Redesigning a nanobody against a bacterial RNA-binding protein

A lone phenylalanine is the only aromatic residue in this binding site, on an RNA-binding protein from a Betaproteobacteria bacterium. It shares a stretch of beta strands with valines, a leucine and an alanine, among polar and charged neighbours. The binder is a nanobody of 118 residues. Every structure and effect on binding described here is a model's prediction, presumably a reasonable guess, and none has been measured.

The target sequence, possibly one domain of the protein: MIKLDLAHLSREDLENAVMERCSQFGSVSQVVIVQDSANYTFALAAVEMSTAAEKMAVLRNLGDSLVDDTVVIRIEQQ

The starting nanobody: QVQLQESGGGLVQPGGSLRLSCAASGSNFKTLINGWYRQVPGKERELVATILSNGRTNFADSARGRFTISRGNAKNTVYLQMNNLKPEDTAVYYCWSLTKSRVLTNTWGQGTQVTVSS

Numbering runs sequentially along each chain, without an antibody scheme. The nanobody meets the target with its framework and all three binding loops, CDR1, CDR2 and CDR3. Each round makes replacements in the parent, the best nanobody so far, and is judged against it.

What does N54L do in CDR2? Result: the variant is expected to be a weaker binder. Asn54 only brushes the target's Ser65, Leu66 and Val67, and leucine merely grazes Leu66. The neighbouring binder residue Ser53 also loses its hydrogen bond to target Asp68. A greasy side chain probably gains little at this edge, where it stays unburied.

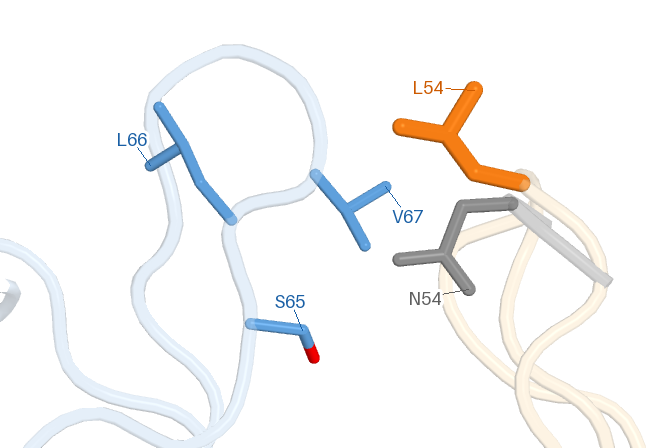
N54L beside target Ser65, Leu66 and Val67, with the old side chain gray, the new one orange and target residues blue. These views use one predicted model apiece and draw its polar contacts as dashes; the text counts only contacts that most of the models share.

How does T31S+L98Y fare, spanning CDR1 and CDR3? Result: the predicted effect is strongly negative. In the parent, Thr31 lightly touches target Asp68 and Leu98 rests on target Val32. The variant cannot be placed reliably on the target. Tyrosine may be too bulky for that spot, but either replacement could be responsible.

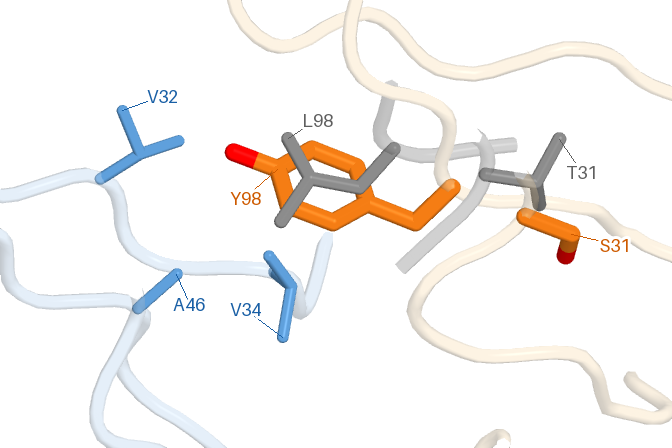
L98Y+T31S, shown with target Val32, Val34 and Ala46.

What about L104I in CDR3? Result: it is expected to enhance affinity, and becomes the parent. Isoleucine keeps leucine's backbone hydrogen bond to target Gln30 and still lies against Gln30, Val32 and Glu48. It loses target Ala46, while binder Ser53 and Leu98 lose their contacts with Asp68 and Val32. These contacts do not explain the gain.

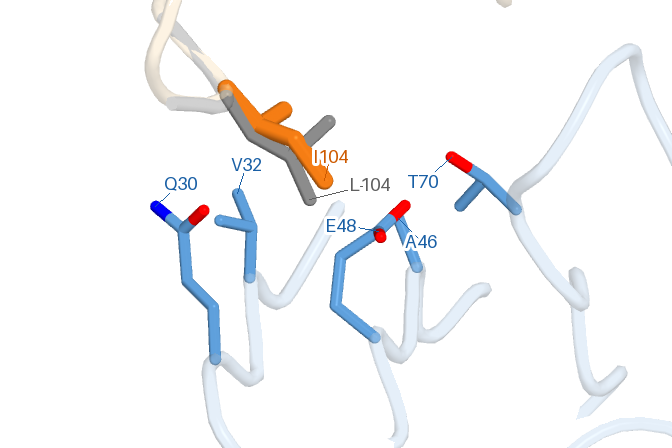
L104I among target Gln30, Val32, Ala46, Glu48 and Thr70.

What happens with L32F in CDR1? Result: it is predicted to be severely damaging. Leu32 sits against the target's Val67 and Thr70, and phenylalanine extends that reach to Ala46 and Val72. Binder Leu47 gains a backbone hydrogen bond to target Asp36, but binder Leu52 comes away from Val72. The ring may be crowding a patch that two smaller side chains shared comfortably.

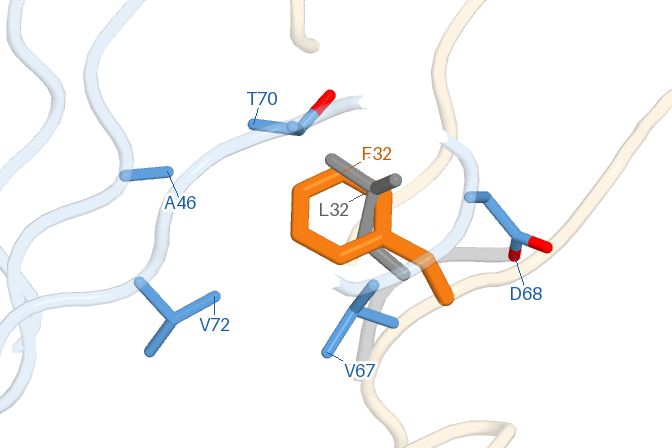
L32F with target Ala46, Val67, Asp68, Thr70 and Val72.

How does N58D in CDR2 compare? Result: it is predicted to be tolerated, with no clear gain, so the parent stays. Asn58 leans on target Phe42 and hydrogen bonds to target Arg74. The similarly shaped aspartate keeps Phe42 and forms a salt bridge with Arg74, and binder Ile104 picks up Ala46. The cost of stripping water from the charges may cancel their attraction.

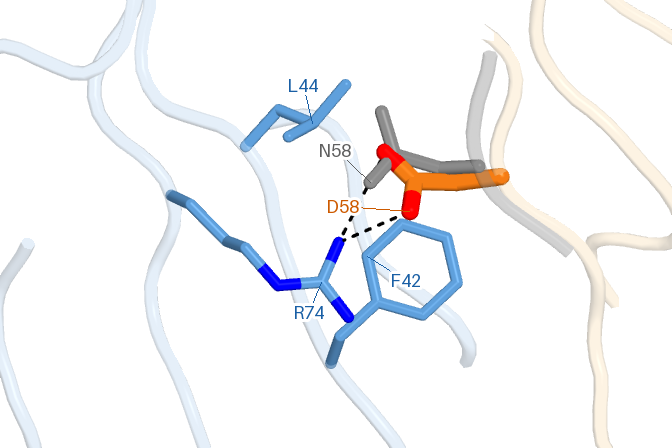
N58D next to target Phe42, Leu44 and Arg74.

What comes of N54T+R56Q, both in CDR2? Result: predicted affinity is about the same, and the pair is not kept. Threonine, like Asn54, only skims the target's Leu66 and Val67. Arg56 makes a salt bridge with target Asp64 and a hydrogen bond to its backbone, and glutamine trades both for a faint touch on Ser65. Unless threonine compensates, those bonds seem to be worth little.

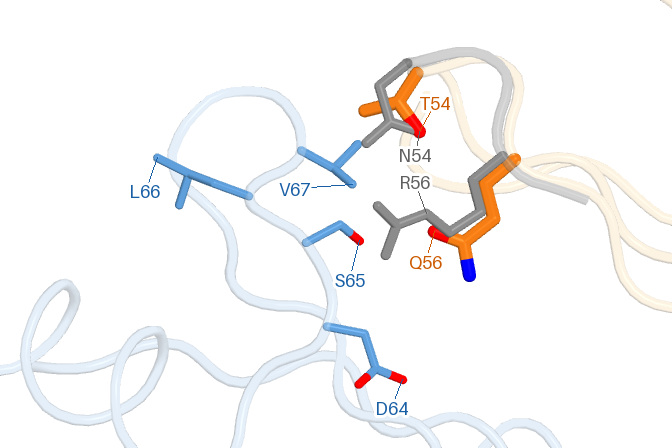
R56Q+N54T along target Asp64, Ser65, Leu66 and Val67.

And R56I+I104F, in CDR2 and CDR3? Result: the pair is expected to reduce affinity. Ile56 gives up arginine's bonds to target Asp64. Phe104 keeps target Gln30 and Val32 and reaches Ala46 and Thr70, but loses Glu48 and the backbone hydrogen bond to Gln30. Framework Glu44 gains a hydrogen bond to target Ser37. Since losing Arg56 looked harmless in the previous round, the ring is the likelier cause, though it is not tested alone.

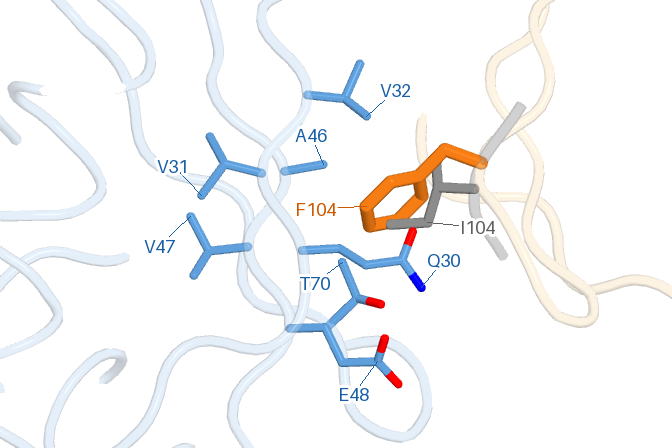
I104F amid target Gln30, Val32, Ala46, Glu48 and Thr70.

Where does F59Y+I104S lead, again in CDR2 and CDR3? Result: this design is expected to be a weaker binder. Binder residue 59 hardly meets target Phe42 with either ring. Ser104 keeps only glancing contact with the target's Gln30, Val32 and Glu48, and the backbone hydrogen bond disappears. Serine is probably too small and polar to cover this surface, although Tyr59 may contribute to the loss.

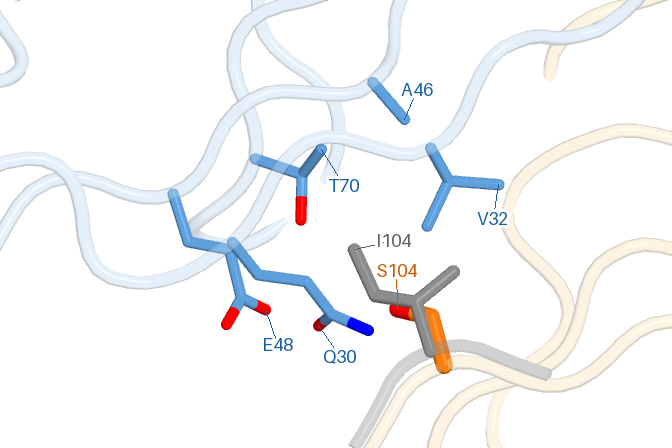
I104S facing target Gln30, Val32, Ala46, Glu48 and Thr70.

What does K100Y+I104Y do within CDR3? Result: the predicted effect is negative. Tyr100 still lies against target Glu48, but offers a hydrogen bond where lysine made a salt bridge. Tyr104 retains isoleucine's partners and adds a hydrogen bond to target Thr70, yet loses the backbone bond to Gln30. The lost charge pair, the lost backbone bond or both may outweigh the new contacts.

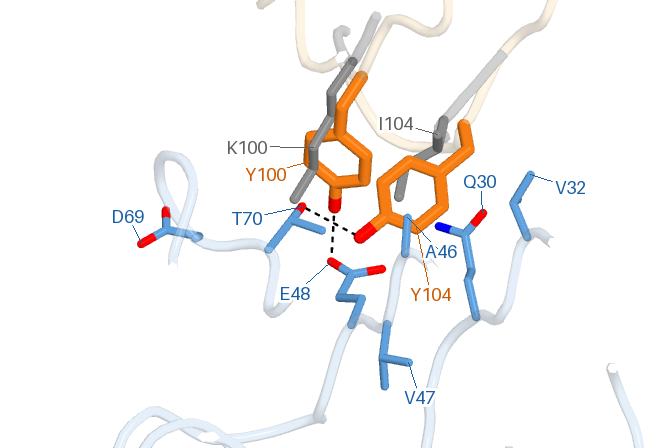
I104Y+K100Y with target residues including Gln30, Val32, Glu48 and Thr70.

How does K30H+I33W play out in CDR1? Result: a large reduction in affinity is expected. The parent's Lys30 forms a salt bridge with target Asp68, while its Ile33 sits just within reach of target Val34, Leu44 and Val72. No trustworthy complex emerges for the variant. A mostly neutral histidine would be a poor partner for Asp68, and tryptophan may not fit, but their effects cannot be separated.

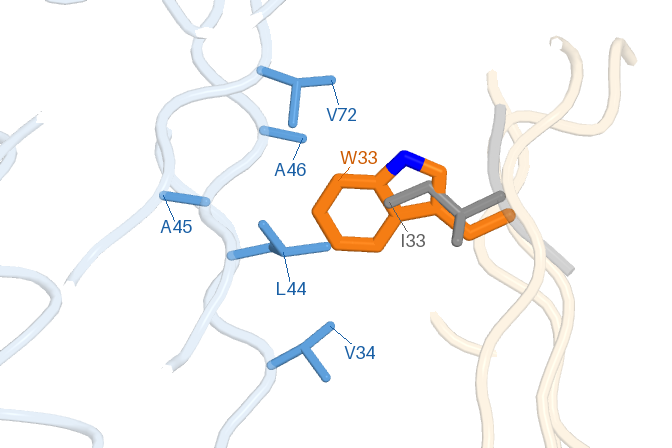
I33W near target Val34, Leu44, Ala45, Ala46 and Val72.

What about L32I+R56V, in CDR1 and CDR2? Result: the pair is predicted to be advantageous, and both replacements carry forward. Ile32 meets the same target residues as leucine, Val67 and Thr70. Val56 abandons target Asp64 and just grazes Ser65. Elsewhere, binder Asn54 gains a hydrogen bond to Ser65 and Ile104 regains target Ala46. Isoleucine branches closer to the backbone and may seat CDR1 better, but this round cannot divide the credit.

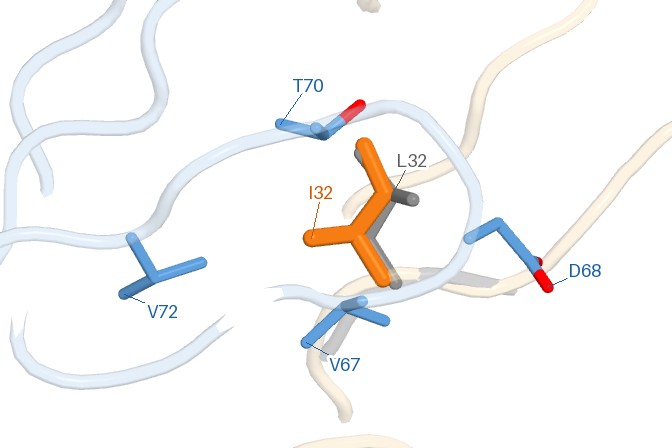
L32I against target Val67, Asp68, Thr70 and Val72.

What follows from N58E+L98D, in CDR2 and CDR3? Result: the pair is predicted to be very damaging. In the parent, Asn58 contacts target Phe42 and Arg74, and Leu98 hovers over target Val32, Val34 and Ala46. The variant's position on the target is too uncertain to read. Aspartate would put a charge over hydrophobic residues, a plausible problem, and glutamate may be too long for a spot that accepts Asn and Asp.

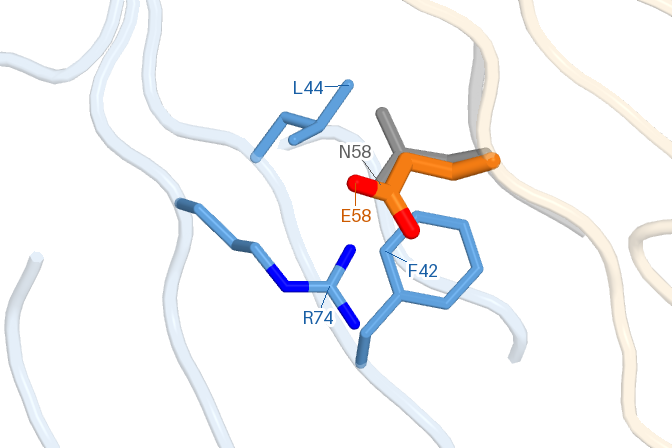
N58E laid onto the parent's pose, with target Phe42, Leu44 and Arg74.

How does V103R+I104L fare in CDR3? Result: the variant is expected to be a stronger binder, and is the new parent. Arg103 lies against target Gln30, which valine scarcely reached. Leu104 keeps the backbone hydrogen bond and all of isoleucine's partners, and adds target Thr70. Binder Ile33, Leu47 and Leu98 settle onto target Val72, Val34 and Val32 respectively, though Asn54 loses its bond to Ser65. The hydrophobic face appears to close more snugly. Leucine was earlier less favoured than isoleucine, so the gain may come from arginine or from the combination.

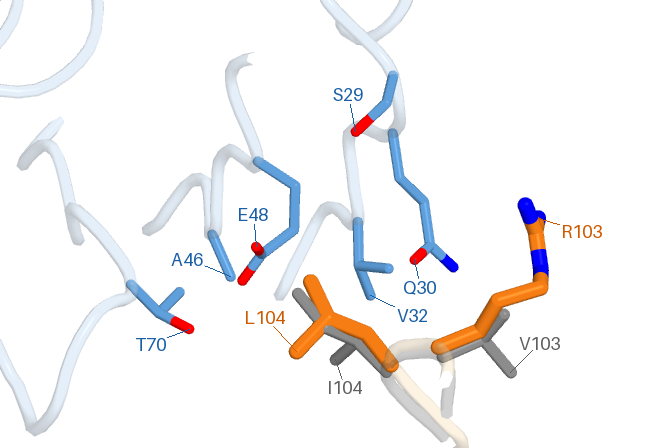
I104L+V103R around target Ser29, Gln30, Val32, Ala46, Glu48 and Thr70.

What does K30R change in CDR1? Result: the predicted effect is neutral, and lysine stays. Arginine preserves the salt bridge with target Asp68 and adds another with Asp69. Either positive side chain suits this acidic loop, and the extra pairing may be too exposed to water to matter.

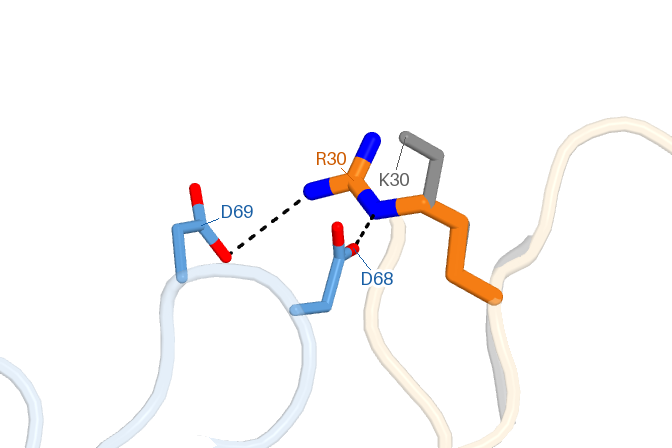
K30R beside target Asp68 and Asp69.

And N54Y in CDR2? Result: it is expected to reduce affinity. Tyrosine rests against target Val67, where asparagine only skirted Ser65, Leu66 and Val67, and framework Glu44 gains a hydrogen bond to target Ser37. The added contacts do not account for the loss. Together with the leucine and threonine variants, it suggests that this position prefers a small polar residue.

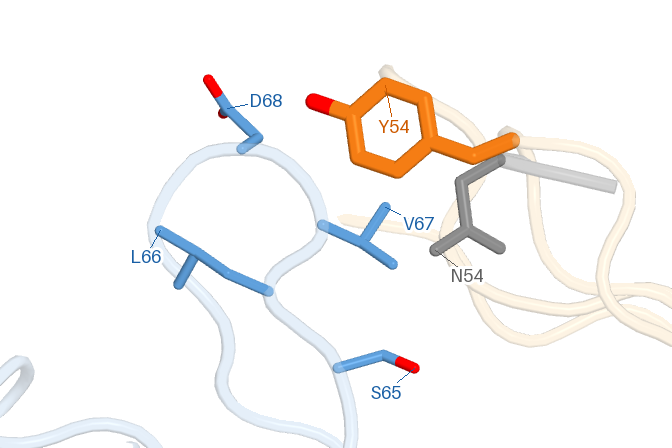
N54Y with target Ser65, Leu66, Val67 and Asp68.

What happens with S53N+N58H in CDR2? Result: the predicted effect is negative. Asn53 makes firmer contact with target Val67 than serine does. His58 keeps target Phe42 and reaches Leu44, but drops the hydrogen bond to Arg74. Binder Thr50 and Asp61 also lose target Leu44 and Thr41. Histidine may be displacing its neighbours, though a role for Asn53 cannot be excluded.

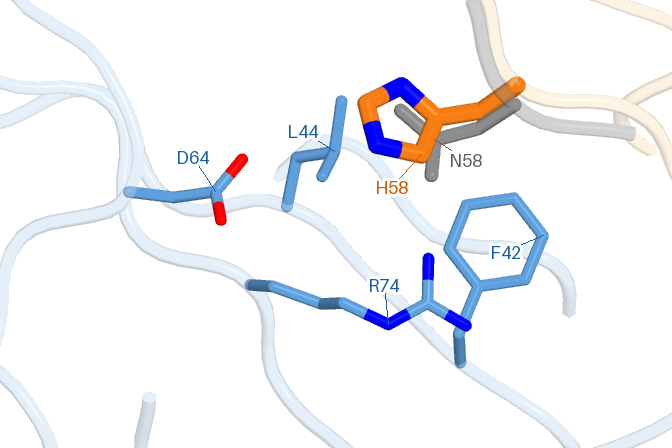
N58H among target Phe42, Leu44, Asp64 and Arg74.

What does I32L do in CDR1? Result: this variant is expected to be a much weaker binder. Leucine touches target Val67 and Thr70 just as isoleucine does, and the only listed loss is binder Leu104's contact with Thr70. That seems too little to explain so large a drop. Still, the single replacement shows that the prediction for this parent depends on Ile32, and suggests it contributed to the gain from L32I+R56V.

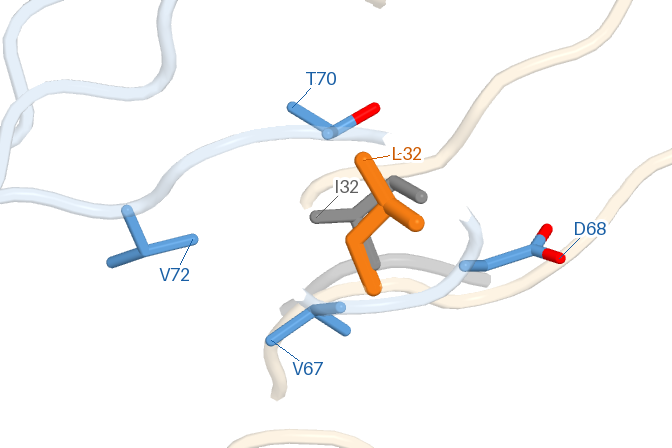
I32L beside target Val67, Asp68, Thr70 and Val72.

The best design overall is the parent produced by V103R+I104L. It differs from the start by L32I+R56V+V103R, with position 104 back at leucine. Its interface is modelled with confidence, and it is expected to be a far stronger binder than the starting nanobody.

The final sequence: QVQLQESGGGLVQPGGSLRLSCAASGSNFKTIINGWYRQVPGKERELVATILSNGVTNFADSARGRFTISRGNAKNTVYLQMNNLKPEDTAVYYCWSLTKSRRLTNTWGQGTQVTVSS

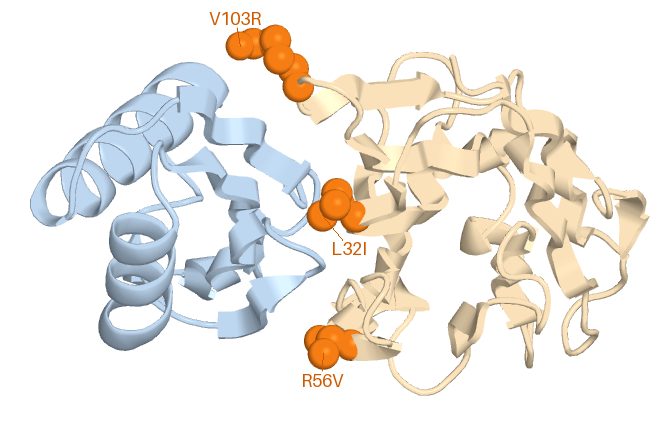
The final complex, with the target pale blue, the binder pale orange and side chains that differ from the start as orange spheres.

For this target, the predictions favour medium-sized aliphatic side chains over the hydrophobic strands. The clearest preference is for isoleucine at binder position 32, against target Val67 and Thr70. Position 104 suits leucine or isoleucine, which cover target Val32 and preserve the backbone hydrogen bond to Gln30. Binder Ile33, Leu47, Thr50, Leu52, Trp96 and Leu98 complete the cover of target Val32, Val34, Phe42, Leu44 and Val72, though none is varied alone.

Around that core, the favoured designs have a positive residue at binder position 30 for target Asp68, Lys100 for target Glu48, and Arg103 alongside target Gln30. Position 58 takes Asn or Asp to meet target Phe42 and Arg74, position 54 is best left small and polar, and position 56 can do without its salt bridge.

The main thing to avoid is added bulk: every variant with a new aromatic ring is predicted to bind less well, though many carry a second replacement. Serine at 104 and aspartate at 98 also appear only in less favoured designs. Extra salt bridges bring no predicted gain here, and the fit of the hydrophobic side chains seems to matter more than how many residues they touch.